The target is the very short patch repair endonuclease from Actinomycetes.

Target sequence: MRGNRRRDTAPEMAVRRLVHTAGLRYRVDYAPLPEMRRRKADLVFTKAKVAVFIDGCFWHGCPEHRQNPKTNAEFWQRKIETNRTRDAAMDQALTESGWTTVRCWEHEEPSRIAAAVIGAVRKASANHSI

Starting minibinder: QYPYPTEMERRFLRIKYRMQELAGGSPGDFDPDRPEAQALLAEMERFLAEYGPKIDADKPDLLREFYDFYRNPANRRRR

Predicted structure:
Amino acid sequence: MRGNRRRDTAPEMAVRRLVHTAGLRYRVDYAPLPEMRRRKADLVFTKAKVAVFIDGCFWHGCPEHRQNPKTNAEFWQRKIETNRTRDAAMDQALTESGWTTVRCWEHEEPSRIAAAVIGAVRKASANHSI
Amino acid sequence: QYPYPTEMERRFLRIKYRMQELAGGSPGDFDPDRPEAQALLAEMERFLAEYGPKIDADKPDLLREFYDFYRNPANRRRR
Repeated sequence: MRGNRRRDTAPEMAVRRLVHTAGLRYRVDYAPLPEMRRRKADLVFTKAKVAVFIDGCFWHGCPEHRQNPKTNAEFWQRKIETNRTRDAAMDQALTESGWTTVRCWEHEEPSRIAAAVIGAVRKASANHSI
Repeated sequence: QYPYPTEMERRFLRIKYRMQELAGGSPGDFDPDRPEAQALLAEMERFLAEYGPKIDADKPDLLREFYDFYRNPANRRRR
């Protein structure tokens, strides 16, 4: 039976292995925009200009796992909203600089995330040729 | 470039996973008075002492904010 989280590879690590096995190479925890050195993406394909973010539901306000804190709700809701605002600003900056972003939730199946990443990189690489 | 995690990444991901597991679906539902929660907070403290400067530079750090919040006695549950 699959699904024992204690025995599974962390979702980000599973994605990295799948993308690597597909023959793609990337940087990890890397700032795609030199003017925003503190803003790192989880995976970065510098040649294809693809930046990948694998967002934790816990901190980024996943729609499927709505944040309903029973204690300290206002404090933690404000922190979640700050993260969402920061994510939107980063996505906009990347788009303005010609980057493609892939933003996925950590709860998604790693194979589905990897397929989205590989697809985005291949598409971006094809457009880059023209 | 690396399909395999570094030692820091392994520890970070273990802490992250345990934090989410103990808190359930929300950071506000974490009960810092449980023995498992106290053990996790101690592990967070050691991790941040060793890797804090790197984590602060690389990942704007909700782990540090979570740790700081729940290590504050004013935010602990009363018995």

Every structure and outcome here is a computer prediction, not a lab measurement.

## Design 1: Phe69 and Tyr70

Problem: Do Phe69 to Leu and Tyr70 to Leu, in the binder's third helix, make it a better or a worse binder?

Solution: A worse one, by prediction. Phe69 rests against the target's Asn72, Phe75 and Trp76, and Tyr70 against that same Trp76. Leu69 no longer reaches Asn72, and Leu70 finds no lasting partner. Broad rings probably cover this aromatic patch better, though the mutations' effects can't be separated. The starting design remains the running best.

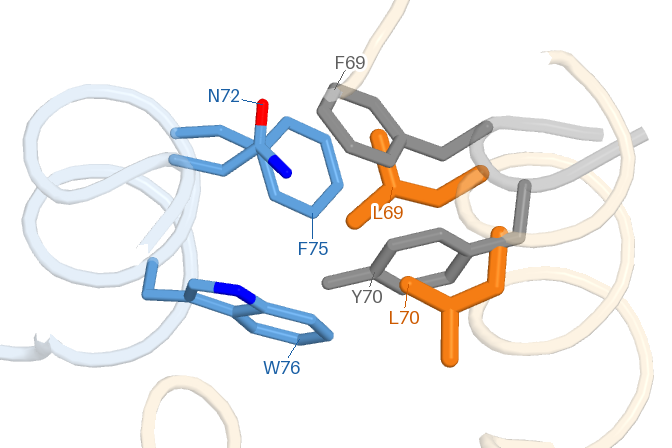
Phe69 to Leu and Tyr70 to Leu by the target's Asn72, Phe75 and Trp76, with old side chains gray, new ones orange and target residues blue. Each close-up shows one of several predicted models, with close polar atoms joined by dashes; the text counts only contacts that most of the models share.

## Design 2: Leu13 and Asp58

Problem: How do Leu13 to Trp and Asp58 to Gln affect complex formation?

Solution: Complex formation is predicted to be favored. In the first helix, the larger Trp13 keeps leucine's contacts with the target's Ala10 and Met13 and adds Glu12. In the third, Asp58 only grazes the target, whereas Gln58 lies against the target's Asp29, where a neutral side chain may be more welcome than an acid. Either could be responsible, and both enter the running best.

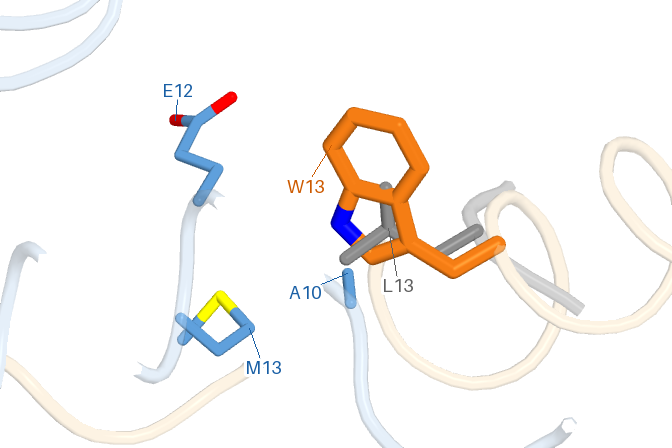
Leu13 to Trp beside the target's Ala10, Glu12 and Met13.

## Design 3: Glu9 and Tyr17

Problem: With Glu9 to Leu and Tyr17 to Ile, would the binder lose grip?

Solution: Yes, its predicted grip loosens. Both sit in the first helix. Leu9 touches the target's Met13 but gives up a salt bridge to the target's Arg16. Tyr17 meets the target's Ala10 and Pro11 and hydrogen-bonds to Glu106, while Ile17 reaches only Arg7. The lost polar pairings may explain the drop, and neither mutation is kept.

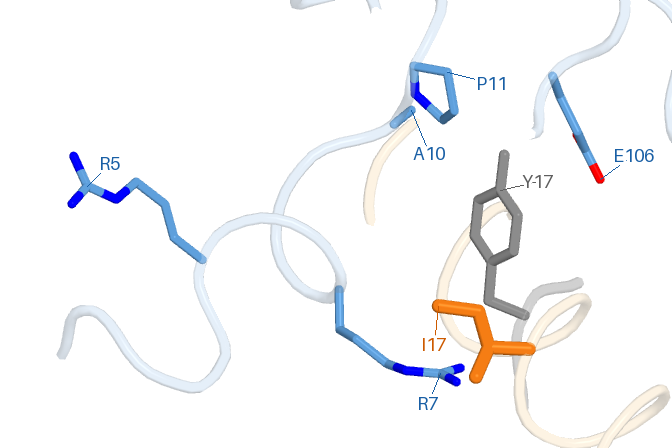
Tyr17 to Ile among the target's Arg7, Ala10, Pro11 and Glu106.

## Design 4: Asp29 and Glu65

Problem: What do Asp29 to Asn and Glu65 to Arg do to binding?

Solution: They greatly weaken predicted binding and are dropped. In the running best, the loop residue Asp29 hydrogen-bonds to the backbone of the target's Lys70 and Thr71, and Glu65, in the third helix, forms a salt bridge with the target's Lys79. The variant can't be placed reliably, so its contacts are unknown. Removing acids and adding a positive charge near these lysines is a plausible cause.

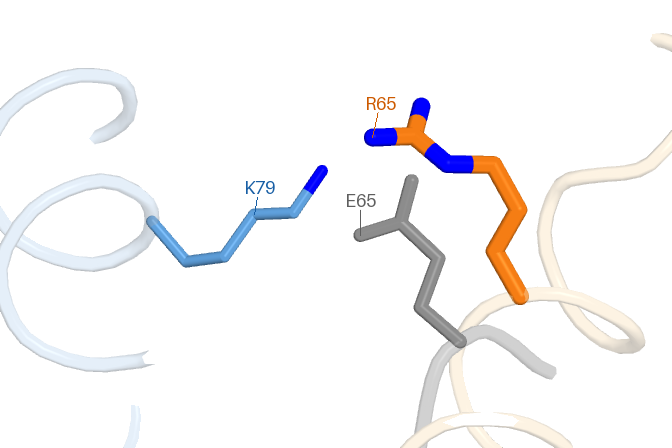
Glu65 to Arg near the target's Lys79, with the variant laid onto the earlier design's pose.

## Design 5: Pro27

Problem: Is the Pro27 to Ala variant predicted to be the better binder?

Solution: No, it is predicted to be comparable. This loop proline nestles against the target's Phe58, Trp59 and Trp76. Alanine loses Trp59 but keeps the others, which seems to be enough. The running best retains proline.

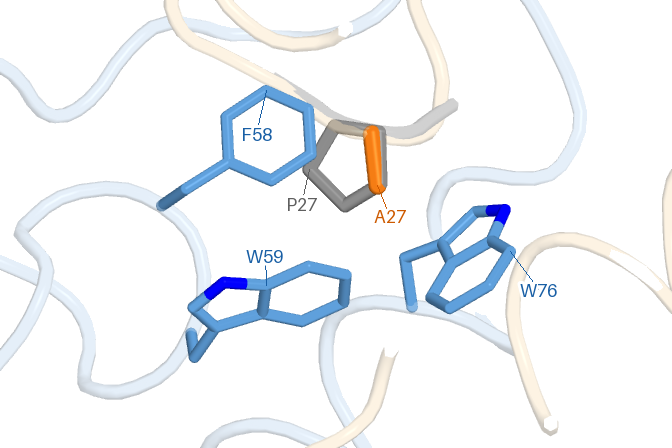
Pro27 to Ala against the target's Phe58, Trp59 and Trp76.

## Design 6: Gly28 and Asp61

Problem: Should I prioritize Gly28 to Tyr with Asp61 to Met?

Solution: No, predicted binding falls. Tyr28 reaches the target's Asn68 and Trp76 from a loop position where glycine makes only light contact. In the third helix, Asp61 skims the target's Trp59, and Met61 makes no consistent contact. The binder's Lys59 also loses a salt bridge to the target's Glu12. The loop may need glycine's flexibility, but the cause is uncertain. Both mutations are discarded.

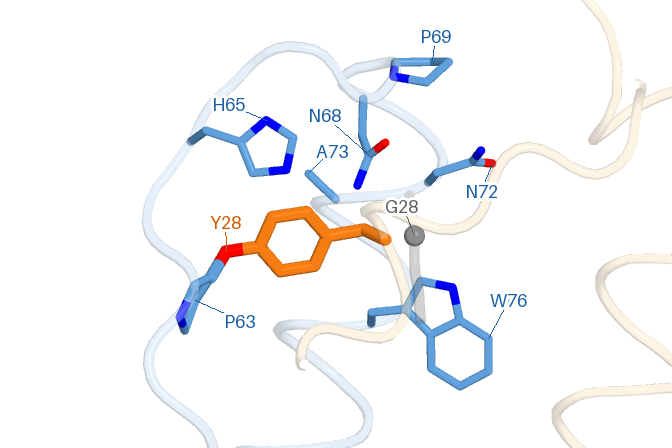
Gly28 to Tyr near the target's Asn68, Pro69, Asn72 and Trp76.

## Design 7: Pro5

Problem: Does Pro5 to Thr give a better or a worse binder?

Solution: A worse binder, the prediction says, so proline stays. Both side chains touch the target's Met13, leaving the contacts with no explanation to offer. Perhaps proline's rigid ring helps shape the loop leading into the first helix.

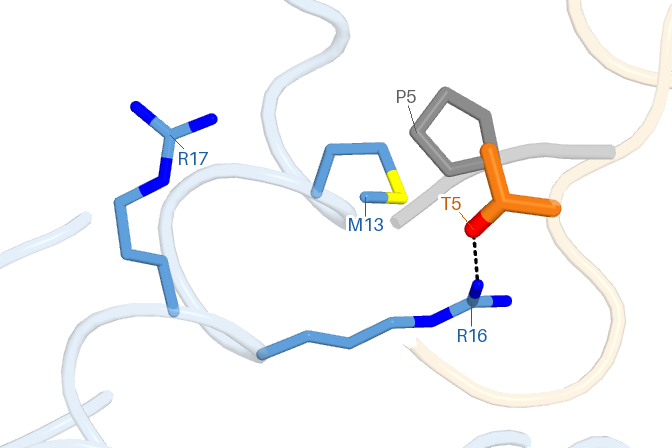
Pro5 to Thr beside the target's Met13, Arg16 and Arg17.

## Design 8: Gln58 and Glu65

Problem: What outcome do Gln58 to Arg and Glu65 to Trp have for complex formation?

Solution: It is predicted to be essentially unaffected. Arg58 leaves the target's Asp29 for salt bridges with Asp42 and Asp55 and a contact with Phe53, but comes close to the target's like-charged Arg103. Trp65 gives up the salt bridge to the target's Lys79 while lying against that lysine and Trp76. Gains and losses may cancel, and the running best is unchanged.

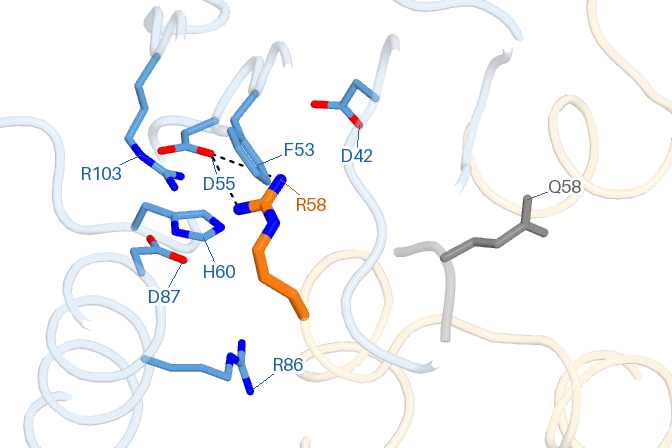
Gln58 to Arg among the target's Asp42, Phe53, Asp55 and Arg103, with the old binder laid onto the new pose.

## Design 9: Glu65

Problem: If the Glu65 to Leu variant were made, would it lose grip?

Solution: No, its modelled grip stays about the same. Leucine can't pair with the charge on the target's Lys79, but it touches that side chain along with Phe75 and Trp76. Nonpolar contact apparently substitutes for the salt bridge. The mutation is not carried forward.

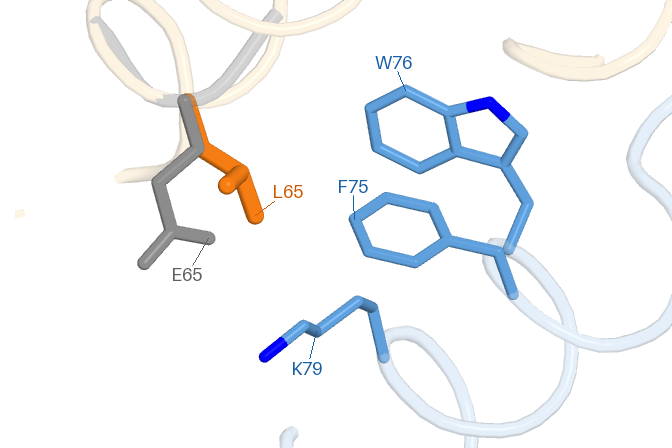
Glu65 to Leu against the target's Phe75, Trp76 and Lys79.

## Design 10: Tyr17 and Arg77

Problem: What do Tyr17 to Met and Arg77 to Tyr do to binding?

Solution: Nothing notable; predicted binding holds steady. Met17 loses tyrosine's contacts, including the hydrogen bond to the target's Glu106, and merely brushes the target's Arg7. Position 77, in the binder's tail, stays at the fringe of the target's Thr71 and Asn72. Tyr17 therefore looks replaceable, which suggests, without proving, that Glu9 was the costlier loss in design 3. Neither mutation is adopted.

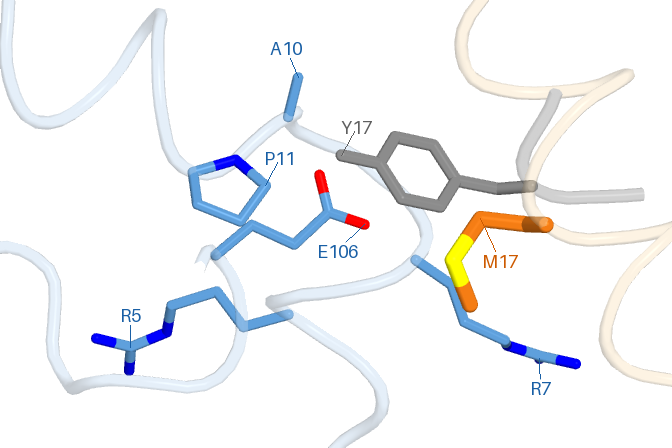
Tyr17 to Met near the target's Arg7, Ala10, Pro11 and Glu106.

## Design 11: Pro3

Problem: Is the Pro3 to Leu variant predicted to be the better binder?

Solution: Yes, it is predicted to be better. In the binder's opening loop, Leu3 keeps proline's contacts with the target's Arg17 and His20 and adds a backbone hydrogen bond to that arginine. The neighboring binder residue Tyr2 also gains a hydrogen bond to the target's His20. Removing proline's ring frees the backbone, probably letting the loop settle against this target helix. Leu3 joins the running best.

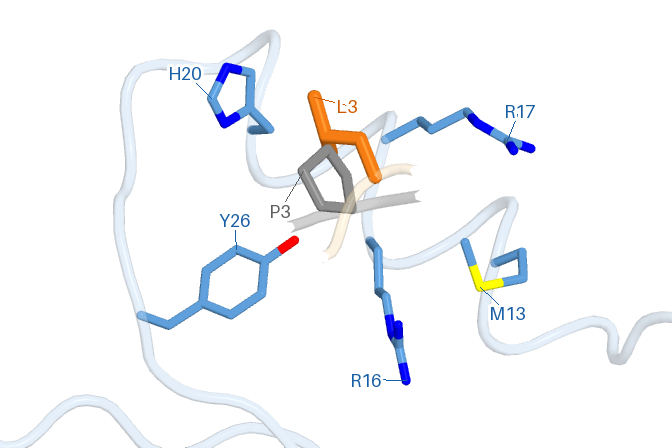
Pro3 to Leu beside the target's Arg16, Arg17 and His20.

## Design 12: Pro5 and Leu62

Problem: Does Pro5 to Val with Leu62 to Gln deserve priority?

Solution: No, predicted binding falls sharply. Val5 still touches the target's Met13, but the binder's Tyr2 loses its hydrogen bonds to the target's Arg16 and His20. In the third helix, Leu62 sits against the target's Trp59 and Lys79, whereas Gln62 holds on to nothing. Both a disturbed loop and the missing contacts at 62 could contribute. The pair is set aside.

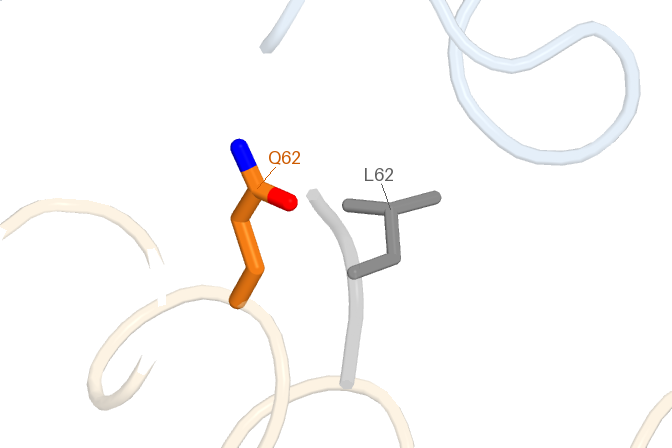
Leu62 to Gln, with the old binder laid onto the new pose and no target residue close enough to draw.

## Design 13: Glu65 and Phe66

Problem: Taken together, do Glu65 to Leu and Phe66 to Met make a better or a worse binder?

Solution: A worse one is predicted, and the binder shifts on the target. Leu65 touches the target's Trp59 and Lys79 without the salt bridge. Phe66, next along the helix, spans the target's Trp59 and Trp76, but Met66 keeps only Trp59. Since Leu65 alone was tolerated in design 9, losing the ring is the likelier cause. Neither is kept.

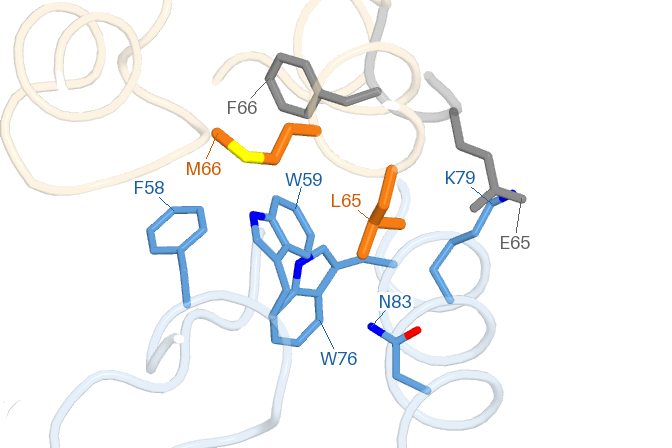
Glu65 to Leu and Phe66 to Met near the target's Phe58, Trp59, Trp76 and Lys79.

## Design 14: Arg14 and Ala57

Problem: How does complex formation respond to Arg14 to Tyr and Ala57 to Lys?

Solution: It is predicted to change little. In the first helix, Tyr14 preserves a backbone-to-backbone hydrogen bond with the target's Arg7, which needs no particular side chain, and stays against Asp8. In the third, Lys57 reaches further than alanine and forms a salt bridge with the target's Asp29, perhaps offset by repulsion from the target's Lys40. The running best stands.

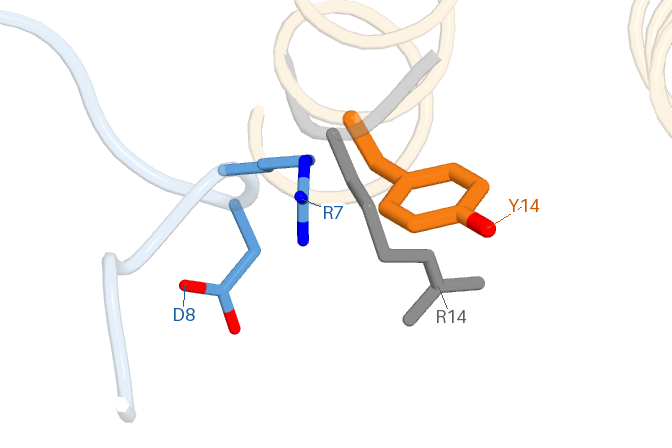
Arg14 to Tyr beside the target's Arg7 and Asp8.

## Design 15: Pro60 and Leu62

Problem: Would Pro60 to Glu and Leu62 to Phe cost the binder its grip?

Solution: No, its predicted grip tightens greatly. In the third helix, Pro60 makes a backbone hydrogen bond to the target's Arg86, while Glu60 instead forms a salt bridge with the target's Arg38. Phe62 keeps leucine's contacts with the target's Trp59 and Lys79 and adds Phe58 and Trp76. Elsewhere, the binder's Gly52 backbone also engages the target's Arg38. An acid beside arginine and a ring among rings both make chemical sense, but the credit can't be divided. Both enter the running best.

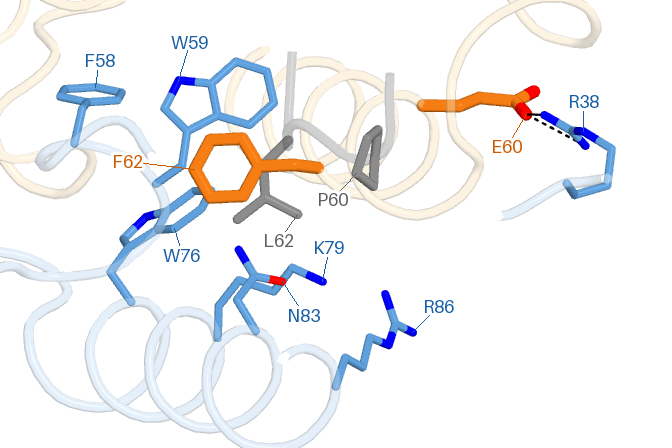
Pro60 to Glu and Leu62 to Phe with the target's Arg38, Phe58, Trp59, Trp76 and Lys79.

## Design 16: Gln1 and Pro27

Problem: What do Gln1 to Thr and Pro27 to Ile do to binding?

Solution: Very little, according to the prediction. The binder's first residue stays free of the target either way. Ile27 keeps proline's contacts with the target's Phe58 and Trp76 and adds a backbone hydrogen bond to Gln67. As with alanine, this loop position seems content with another nonpolar side chain. Neither mutation is retained.

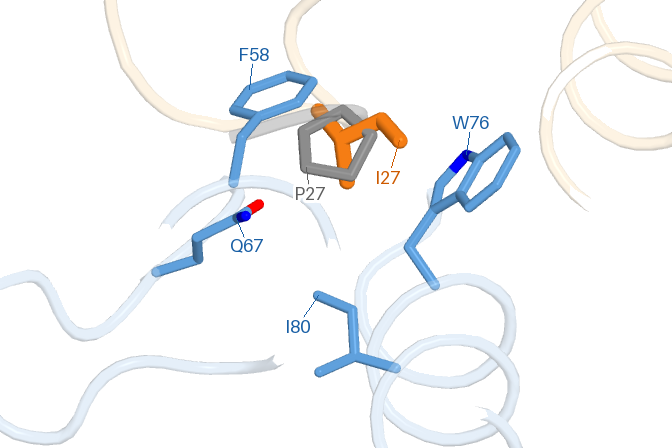
Pro27 to Ile near the target's Phe58, Gln67 and Trp76.

## Design 17: Phe62

Problem: Is the Phe62 to Asp variant predicted to be the better binder?

Solution: No, it is predicted to be about equal. Asp62 loses the target's Phe58 and Trp76 but still touches Trp59, forms a salt bridge with Lys79 and hydrogen-bonds to Asn83. The site apparently accepts either aromatic packing or polar pairing, and Gln62 achieved neither. This also cautions against crediting design 15 to the ring alone. Phe62 stays.

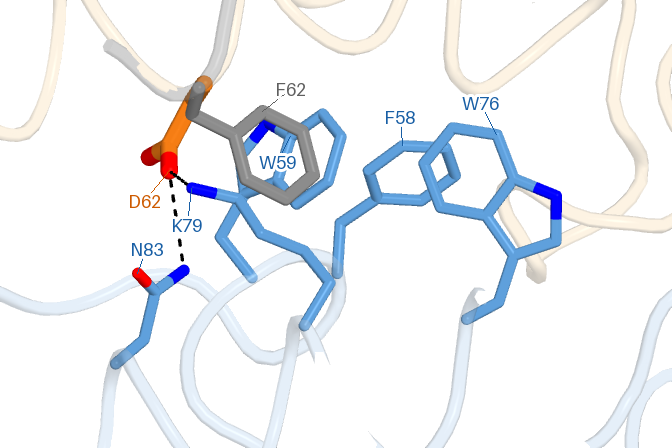
Phe62 to Asp among the target's Phe58, Trp59, Trp76, Lys79 and Asn83.

## Design 18: Pro5 and Met19

Problem: Should Pro5 to Ile with Met19 to Lys go high on the list to make?

Solution: No, binding is expected to fall. Ile5 touches the target's Asp8 as well as Met13, but the binder's Leu3 loses its backbone hydrogen bond to the target's Arg17. In the first helix, Met19 lies against the target's Phe58, and Lys19 brings a charge to that ring and Trp59. Either mutation could hurt, though the result echoes the earlier Pro5 replacements. Both are dropped.

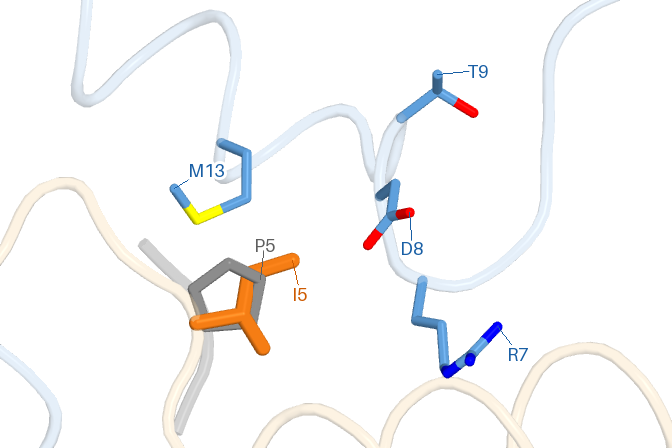
Pro5 to Ile near the target's Asp8 and Met13.

## Design 19: Arg10 and Glu65

Problem: Do Arg10 to Lys and Glu65 to Thr yield a better or a worse binder?

Solution: Neither; it is predicted to stay comparable. In the first helix, Lys10 keeps arginine's charge and its contact with the target's Asp8. Thr65, much like Leu65 in design 9, trades the salt bridge for contact with the target's Phe75, Trp76 and Lys79. The running best is unchanged.

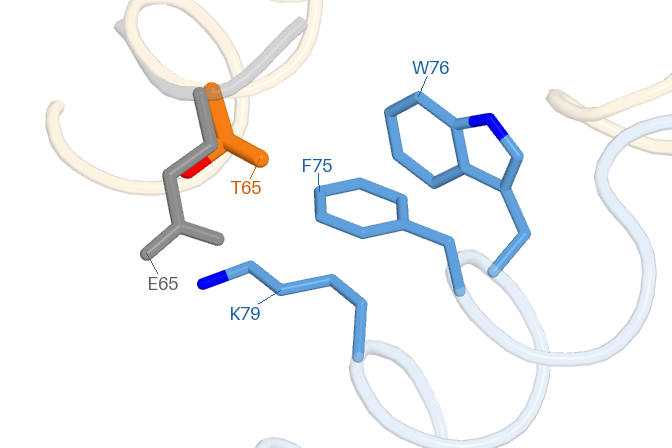
Glu65 to Thr against the target's Phe75, Trp76 and Lys79.

## What this target wants

The overall best is design 15, carrying Pro3 to Leu, Leu13 to Trp, Asp58 to Gln, Pro60 to Glu and Leu62 to Phe. Its interface is modelled with confidence, and it is predicted to bind far better than the starting design.

Final sequence: QYLYPTEMERRFWRIKYRMQELAGGSPGDFDPDRPEAQALLAEMERFLAEYGPKIDAQKEDFLREFYDFYRNPANRRRR

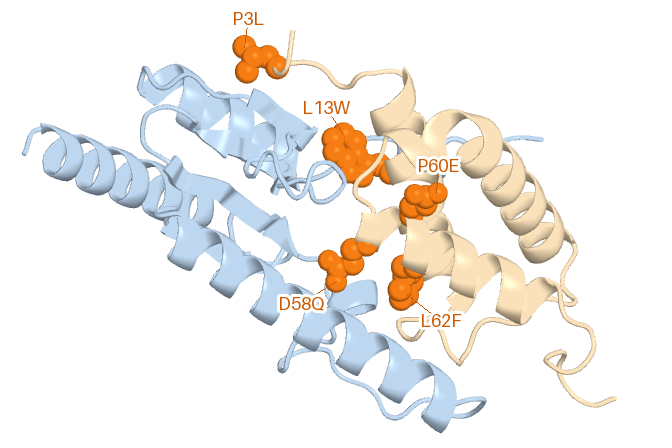
The final complex, with the target pale blue, the binder pale orange and side chains that differ from the start shown as orange spheres.

The predictions favor covering the target's Phe58, Trp59, Phe75 and Trp76 with the binder's Met19, Phe66, Phe69 and Tyr70. Position 62 can offer a ring or an acid that pairs with the target's Lys79. Position 27 accepts several nonpolar side chains, and position 65 tolerates glutamate, leucine, tryptophan or threonine.

Along the target's helix from Pro11 to His20, they favor the binder's Leu3 with its free backbone, a rigid Pro5, an acidic Glu9 and a broad Trp13. Near the target's Arg38, Arg39 and Arg86, the favored design presents Glu60, Asp56 and Asp61, with a neutral Gln58 among them. Many of these preferences rest on paired mutations, so individual contributions remain uncertain.

The predictions argue against replacing Pro5 or removing the rings at binder positions 66, 69 and 70. More tentatively, they disfavor bulk at Gly28, lysine at 19, glutamine at 62, and losing Asp29 while placing arginine at 65.